Engineer: The target is an archaeal ubiquitin-like domain-containing protein: MGSEFNITVIVSSSSKEVTLAVTDSNSVNSIMETLVETLHLSQKYVLTDDSNRILSGSLTCSDCGFHEGSKLLLIPDPTGGFYS
The starting minibinder is: SEEEEVYEIEVDVDEVDRLVEIIRRILRRYGIPLSDRLFENIEALRREAEDEEREVIIIIPRDGGRNRIILRFRNGRIRVRIIIRRRRREEEQ

This is the structural model for those sequences.
Amino acid sequence: MGSEFNITVIVSSSSKEVTLAVTDSNSVNSIMETLVETLHLSQKYVLTDDSNRILSGSLTCSDCGFHEGSKLLLIPDPTGGFYS
Amino acid sequence: SEEEEVYEIEVDVDEVDRLVEIIRRILRRYGIPLSDRLFENIEALRREAEDEEREVIIIIPRDGGRNRIILRFRNGRIRVRIIIRRRRREEEQ
């Protein structure tokens, strides 16, 4: 039942901002899959919060404490992997 | 396995009411409820896009983020792509 709220993801390589409407139950993996598909990402990226912590894909928006207006950063995975 | 259906709609930026109604009708065919915030989200993005082009992704949250509404504001127009993802048809009851 959760309410939708908007979050902003900044893609570090391009400074492009993408707005997503999510709920508490959406997972970081779901967000990442959507971004990979829409932006055609070929490199492995990780999502970081405003404290520069890398977020585990299994966490939900609720687990991460995201709220209306939260800003996230999508950065290349420091381990250098590619999506397979 | 997953089956994907795609709908594309384009309207003038001043026809947001019509756009929201079309989106609602498409989603109703699949039993997907739409939040009350869709109109507000589109209006907020329209105001931000007055002098620039914007690309926005909206995940429809009640389906775990499997369905997508993607809006693009360009040249006084809103282009919408709706992606509906469902399980394979051979799993019909």

Analyst: All structures and changes in binding here are computed, not measured.

Engineer: Tag the first trial, binder substitution I59K: better, worse or tie?

Analyst: Worse, by prediction. Ile59, on binder strand 2, packs against target Leu20 and Thr34 and pairs backbones with Ala21. The variant has no reliable pose, possibly because burying lysine's charge is costly.

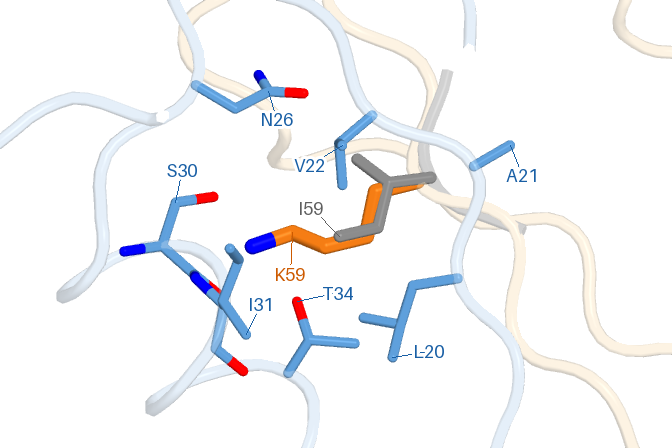
I59K laid onto the earlier pose, old side chain gray and new orange, with target residues including Leu20, Ala21 and Thr34 blue. These views use one predicted model apiece and draw its polar contacts as dashes; a bond that most other predictions lack is treated as absent in the text.

Engineer: Suppose P61R were present. Would this be a poorer binder?

Analyst: Yes, a poorer one is predicted. Binder Pro61, further along that strand, rests against target Glu4 and Thr23. Arginine may be too long or polar here, but the variant cannot be placed with confidence.

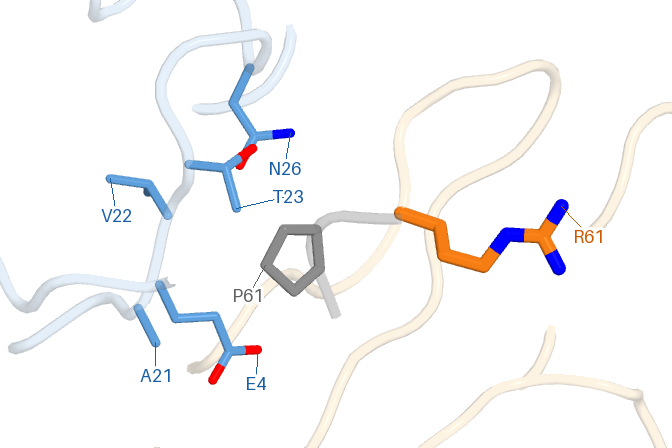
P61R laid onto the earlier pose, near target Glu4 and Thr23.

Engineer: Does the S35N variant hold on more tightly?

Analyst: Seemingly not; its predicted grip loosens. Ser35, in a binder loop, hydrogen-bonds to target Glu4. Asparagine may not match the small hydroxyl's geometry, though no dependable pose shows this.

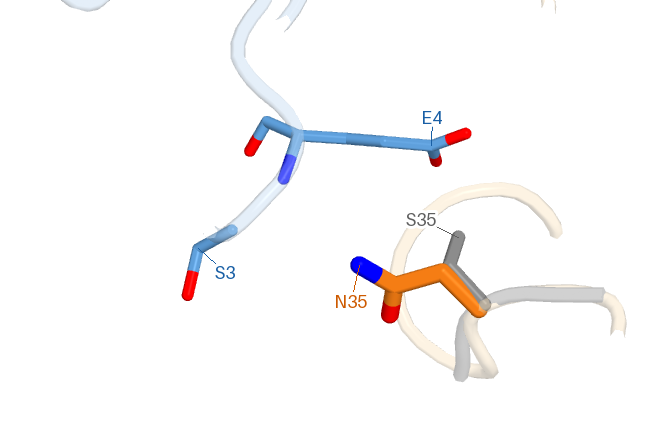
S35N laid onto the earlier pose, near target Ser3 and Glu4.

Engineer: Is the binder worse after I58L+R89G?

Analyst: No, predicted binding is about the same, so the starting design stays. On strand 2, Ile58 grazes target Thr19 and Ala21, whereas leucine settles against Thr19. Loop position 89 has no lasting contact either way. Binder Arg72 gains a hydrogen bond, while Ser35 and Asn41 lose theirs.

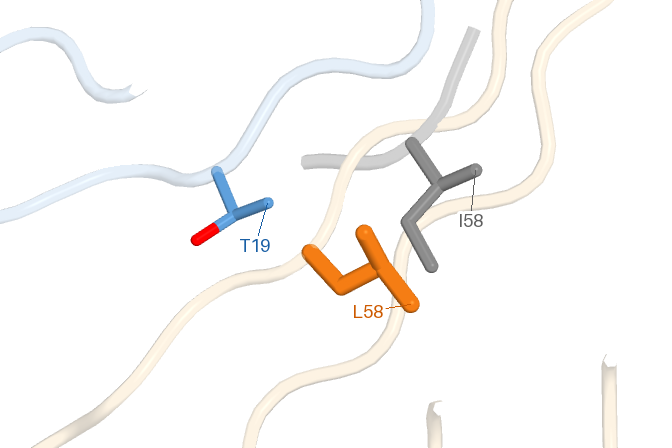
I58L beside target Thr19, with the old binder laid onto the new pose.

Engineer: Better, worse or tie for P61L?

Analyst: Better, by prediction, and it is carried forward. Leucine trades proline's contacts for packing against target Asn26, Ile31 and Thr34, plus a backbone hydrogen bond with Ala21. Unlike proline, it has a backbone NH, so it probably extends the strand pairing while reaching the target's helix.

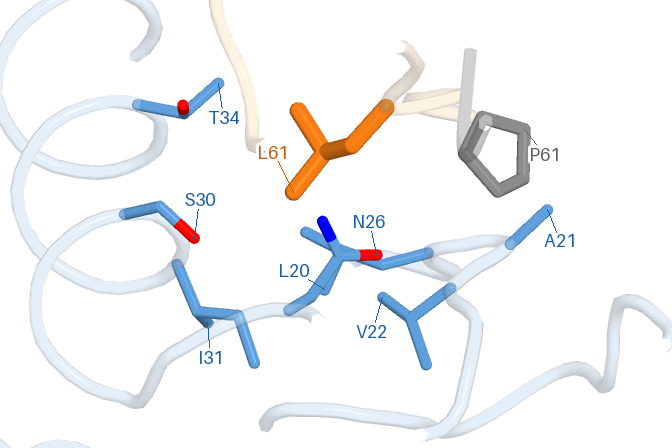
P61L near target Ala21, Ile31 and Thr34, with the old binder laid onto the new pose.

Engineer: Would adding V16I make a poorer binder?

Analyst: No, a better one is predicted, and it is kept. Neither residue, in binder helix 1, steadily touches the target, so contacts don't explain the gain.

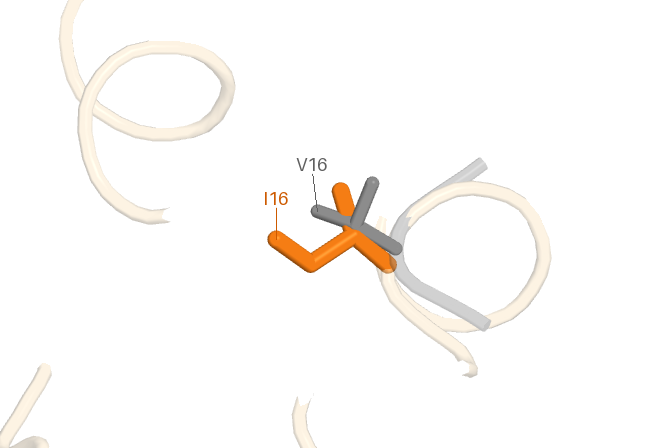
V16I, with no target residue close enough to draw.

Engineer: Does I58L alone tighten the hold?

Analyst: Seemingly not; the modelled grip stays similar, and Ile58 remains. Both of these similarly sized hydrophobic side chains lie against target Thr19.

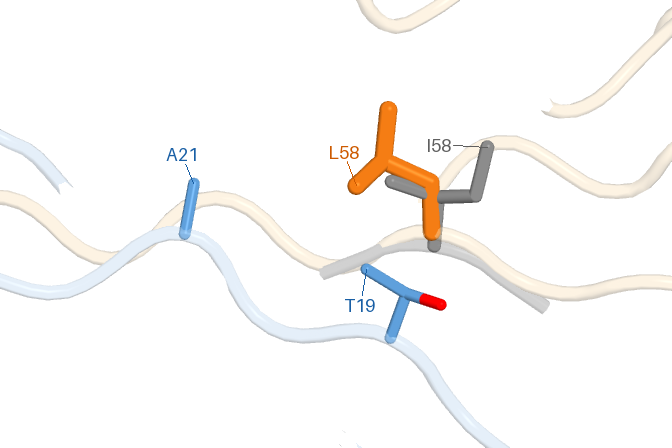
I58L beside target Thr19 and Ala21.

Engineer: Is R37K+I60V worse than the best design so far?

Analyst: No, it is predicted to bind better, and both are kept. In binder helix 2, Lys37 retains arginine's salt bridge to target Glu68 and its packing against Glu4 and Asn6, and adds Phe5. On strand 2, Val60 covers target Ala21 as isoleucine does. This trial cannot divide the credit.

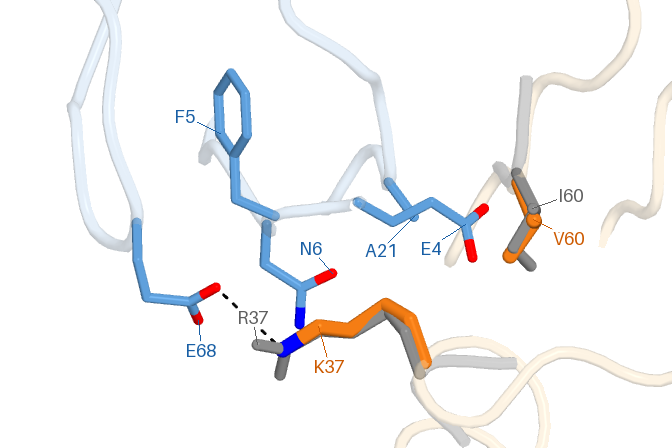
R37K+I60V with target Glu4, Phe5, Asn6, Ala21 and Glu68.

Engineer: How would you tag D51E?

Analyst: Predicted worse, so it is dropped. Neither acid at this binder loop position keeps contact with the target. Binder Ile58 loses its packing against target Thr19, but the cause is unclear.

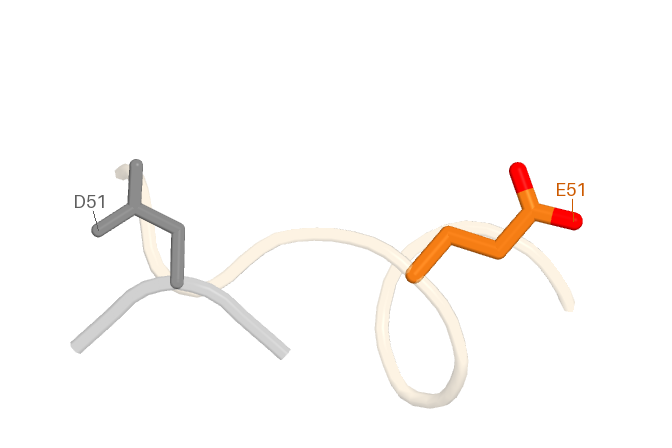
D51E, with the old binder laid onto the new pose and no target residue nearby.

Engineer: Suppose V60P+R68L were present. Would binding suffer?

Analyst: Yes, severely in the prediction, and neither is kept. Pro60 still meets target Ala21, but on strand 3, Leu68 loses arginine's salt bridge to target Glu37 and only brushes Thr34. The pose shifts, with target Thr19 pairing to binder Ile58 instead of Ile57. Strand distortion by proline, the lost charge, or both could be responsible.

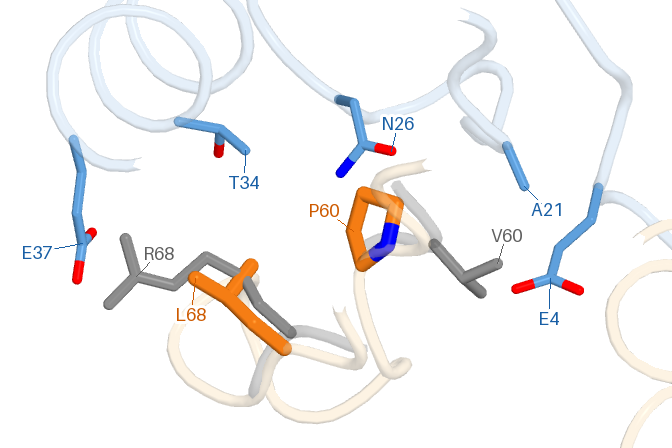
V60P+R68L with target Ala21, Thr34 and Glu37.

Engineer: Does L61Q hold on more tightly?

Analyst: Seemingly not; its predicted grip loosens greatly, so Leu61 stays. Glutamine keeps the backbone bond to target Ala21, but replaces packing against Ile31 and Thr34 with hydrogen bonds to Thr34 and the Ser30 backbone. This patch apparently favors nonpolar packing over added polar bonds.

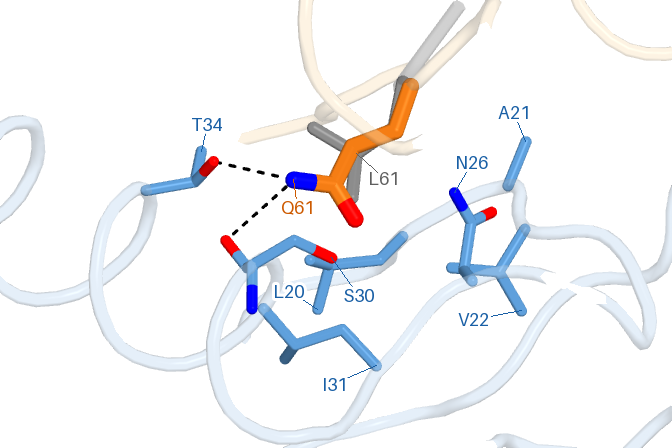
L61Q with target Ala21, Ser30, Ile31 and Thr34.

Engineer: Is the binder worse after R85T?

Analyst: No, predicted binding improves, and threonine is carried forward. Arg85, on binder strand 4, forms a salt bridge with target Glu37, while threonine has no stable contact. That doesn't explain the gain, but the bridge seems dispensable.

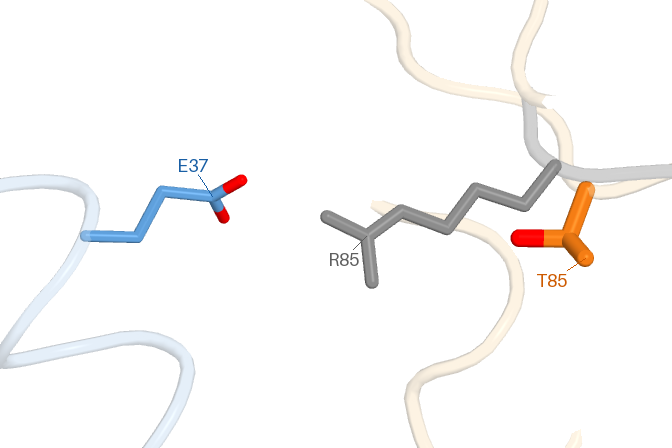
R85T with target Glu37.

Engineer: Tag N41Y: better, worse or tie?

Analyst: Far worse, by prediction, so Asn41 stays. From binder helix 2, it hydrogen-bonds to target Asn6, whereas tyrosine presses against Asn6 and Ala21. Binder Lys37 also loses target Phe5, suggesting that the ring disturbs a site suited to a small polar group.

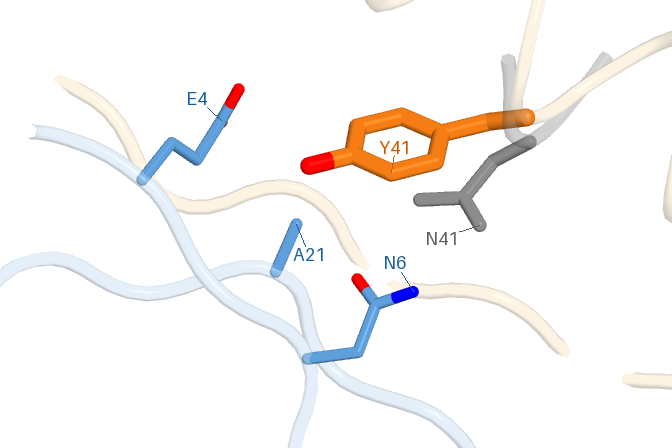
N41Y with target Glu4, Asn6 and Ala21.

Engineer: Would K37R+L45R make a poorer binder?

Analyst: Yes, a far poorer one is predicted, and both are dropped. Arg37 keeps the bridge to target Glu68 but exchanges Phe5 and Asn6 for Ala21 and a hydrogen bond to the Glu4 backbone. Position 45, also in binder helix 2, has no persistent contact before or after. Either substitution could be responsible.

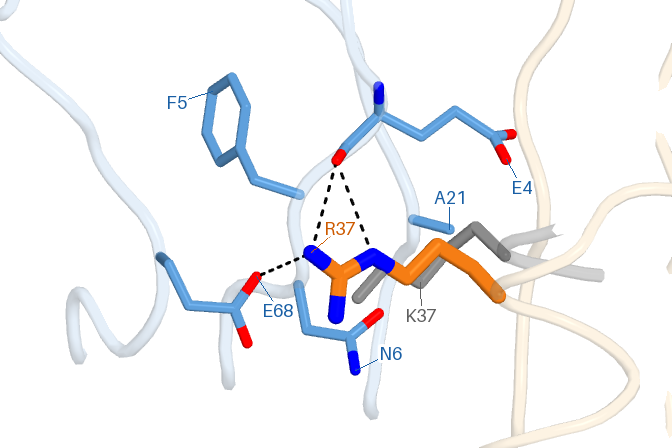
K37R with target Glu4, Phe5, Asn6, Ala21 and Glu68.

Engineer: Does K37R by itself tighten the hold?

Analyst: Seemingly not; the computed grip stays similar, and Lys37 remains. Arginine loses target Phe5 but keeps Glu4, Asn6 and Glu68. This points to L45R in the previous trial, and hints that I60V mattered in the earlier gain.

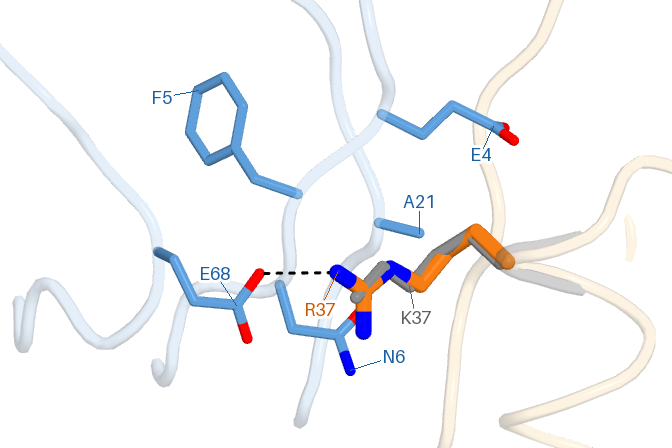
K37R beside target Glu4, Phe5, Asn6 and Glu68.

Engineer: Is the best design so far any worse with I58L?

Analyst: Yes, it is predicted to bind far worse, so Ile58 stays. Both residues touch target Thr19, leaving the drop unexplained. A substitution tolerated in earlier designs need not remain so once other positions change.

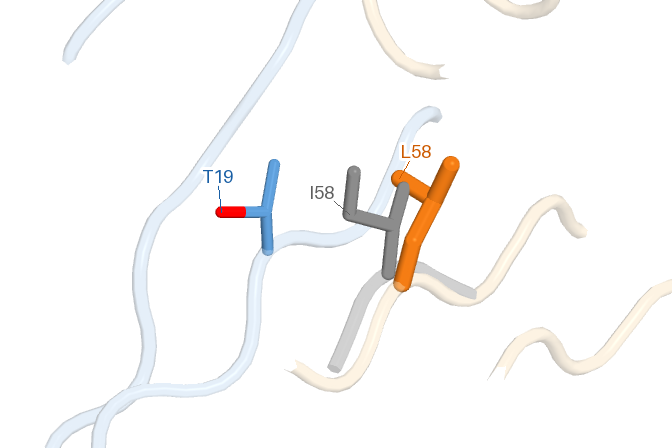
I58L beside target Thr19.

Engineer: Which tag does L45R alone get?

Analyst: Far worse, by prediction, and it is dropped. Neither residue steadily contacts the target, although binder Ile58 loses target Thr19. Leu45 may support the binder's own fold, which a charge could disrupt.

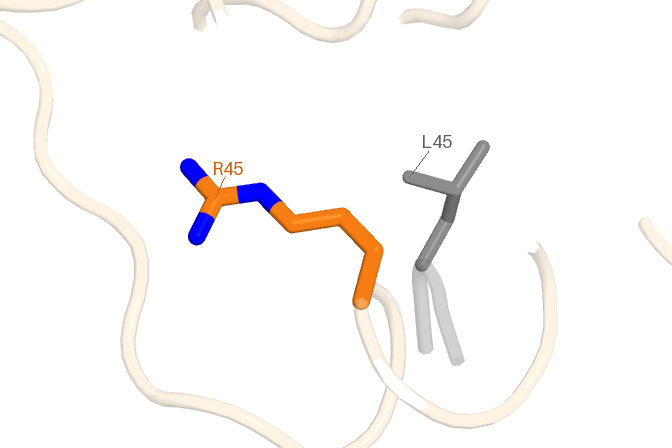
L45R, with no target residue close enough to draw.

Engineer: Suppose I22R were present. Would binding be poorer?

Analyst: No, it is predicted to be about as good as before, and Ile22 stays. This position in binder helix 1 has no regular target contact either way, and apparently tolerates a charge.

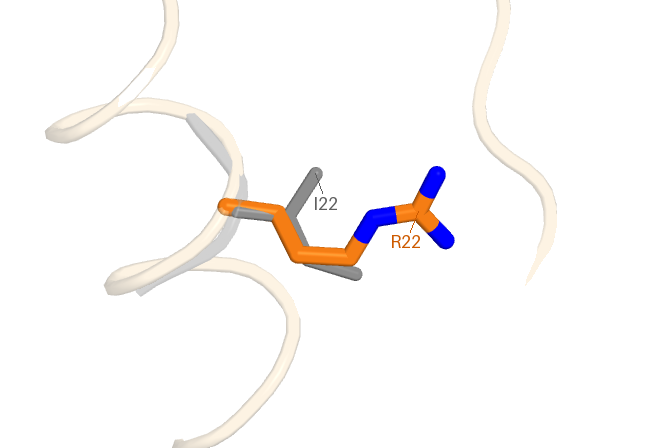
I22R, with no target residue nearby.

Engineer: Does I58L+R68N hold on more tightly?

Analyst: Seemingly not; its predicted grip loosens sharply, and neither is kept. Leu58 still meets target Thr19, while Asn68 loses the bridge to target Glu37 and only skims Thr34. Since I58L alone is already very damaging, the cost of R68N is uncertain.

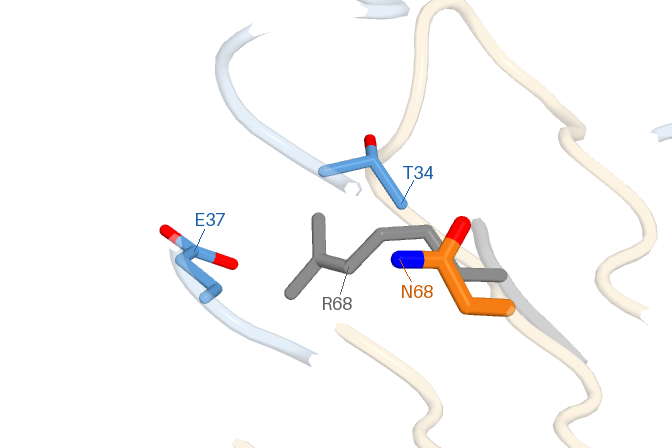
R68N with target Thr34 and Glu37.

Engineer: Which design is best overall?

Analyst: The one carrying V16I+R37K+I60V+P61L+R85T. It is predicted to bind far better than the start, with a confidently modelled interface: SEEEEVYEIEVDVDEIDRLVEIIRRILRRYGIPLSDKLFENIEALRREAEDEEREVIIIVLRDGGRNRIILRFRNGRIRVRIIITRRRREEEQ

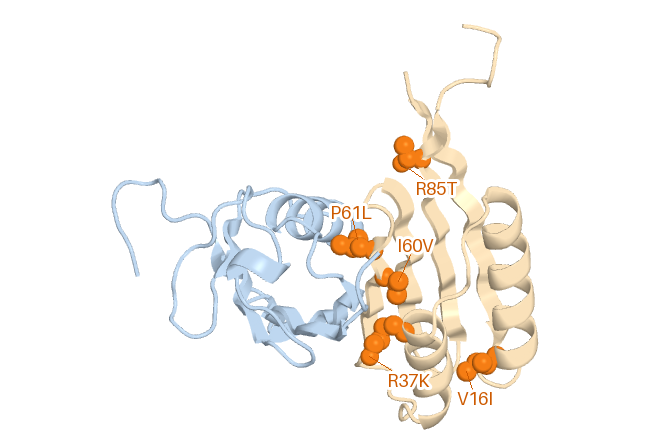
The final complex, target pale blue and binder pale orange, with side chains that differ from the start as orange spheres.

Engineer: What does this target want from a binder?

Analyst: The predictions favor a hydrophobic strand at binder positions 57 to 61, pairing backbones with target Thr19 and Ala21. Binder Ile57 and Ile59 together cover target Val18, Leu20, Thr34 and Thr38. Ile58 and Val60 rest on target Thr19 and Ala21, and Leu61 reaches target Ile31 and Thr34.

Around that strand, they favor small hydrogen-bonding side chains at binder positions 35 and 41, facing target Glu4 and Asn6, and lysine or arginine at 37, facing target Glu68. Binder Arg68 seems worth keeping for its bridge to target Glu37, though it is never changed alone. Ile16 and Thr85 are favored without steady target contacts.

They disfavor lysine at binder position 59, arginine or glutamine at 61, asparagine at 35, tyrosine at 41 and, in the improved design, leucine at 58. Even away from the interface, arginine at 45 and glutamate at 51 weaken predicted binding.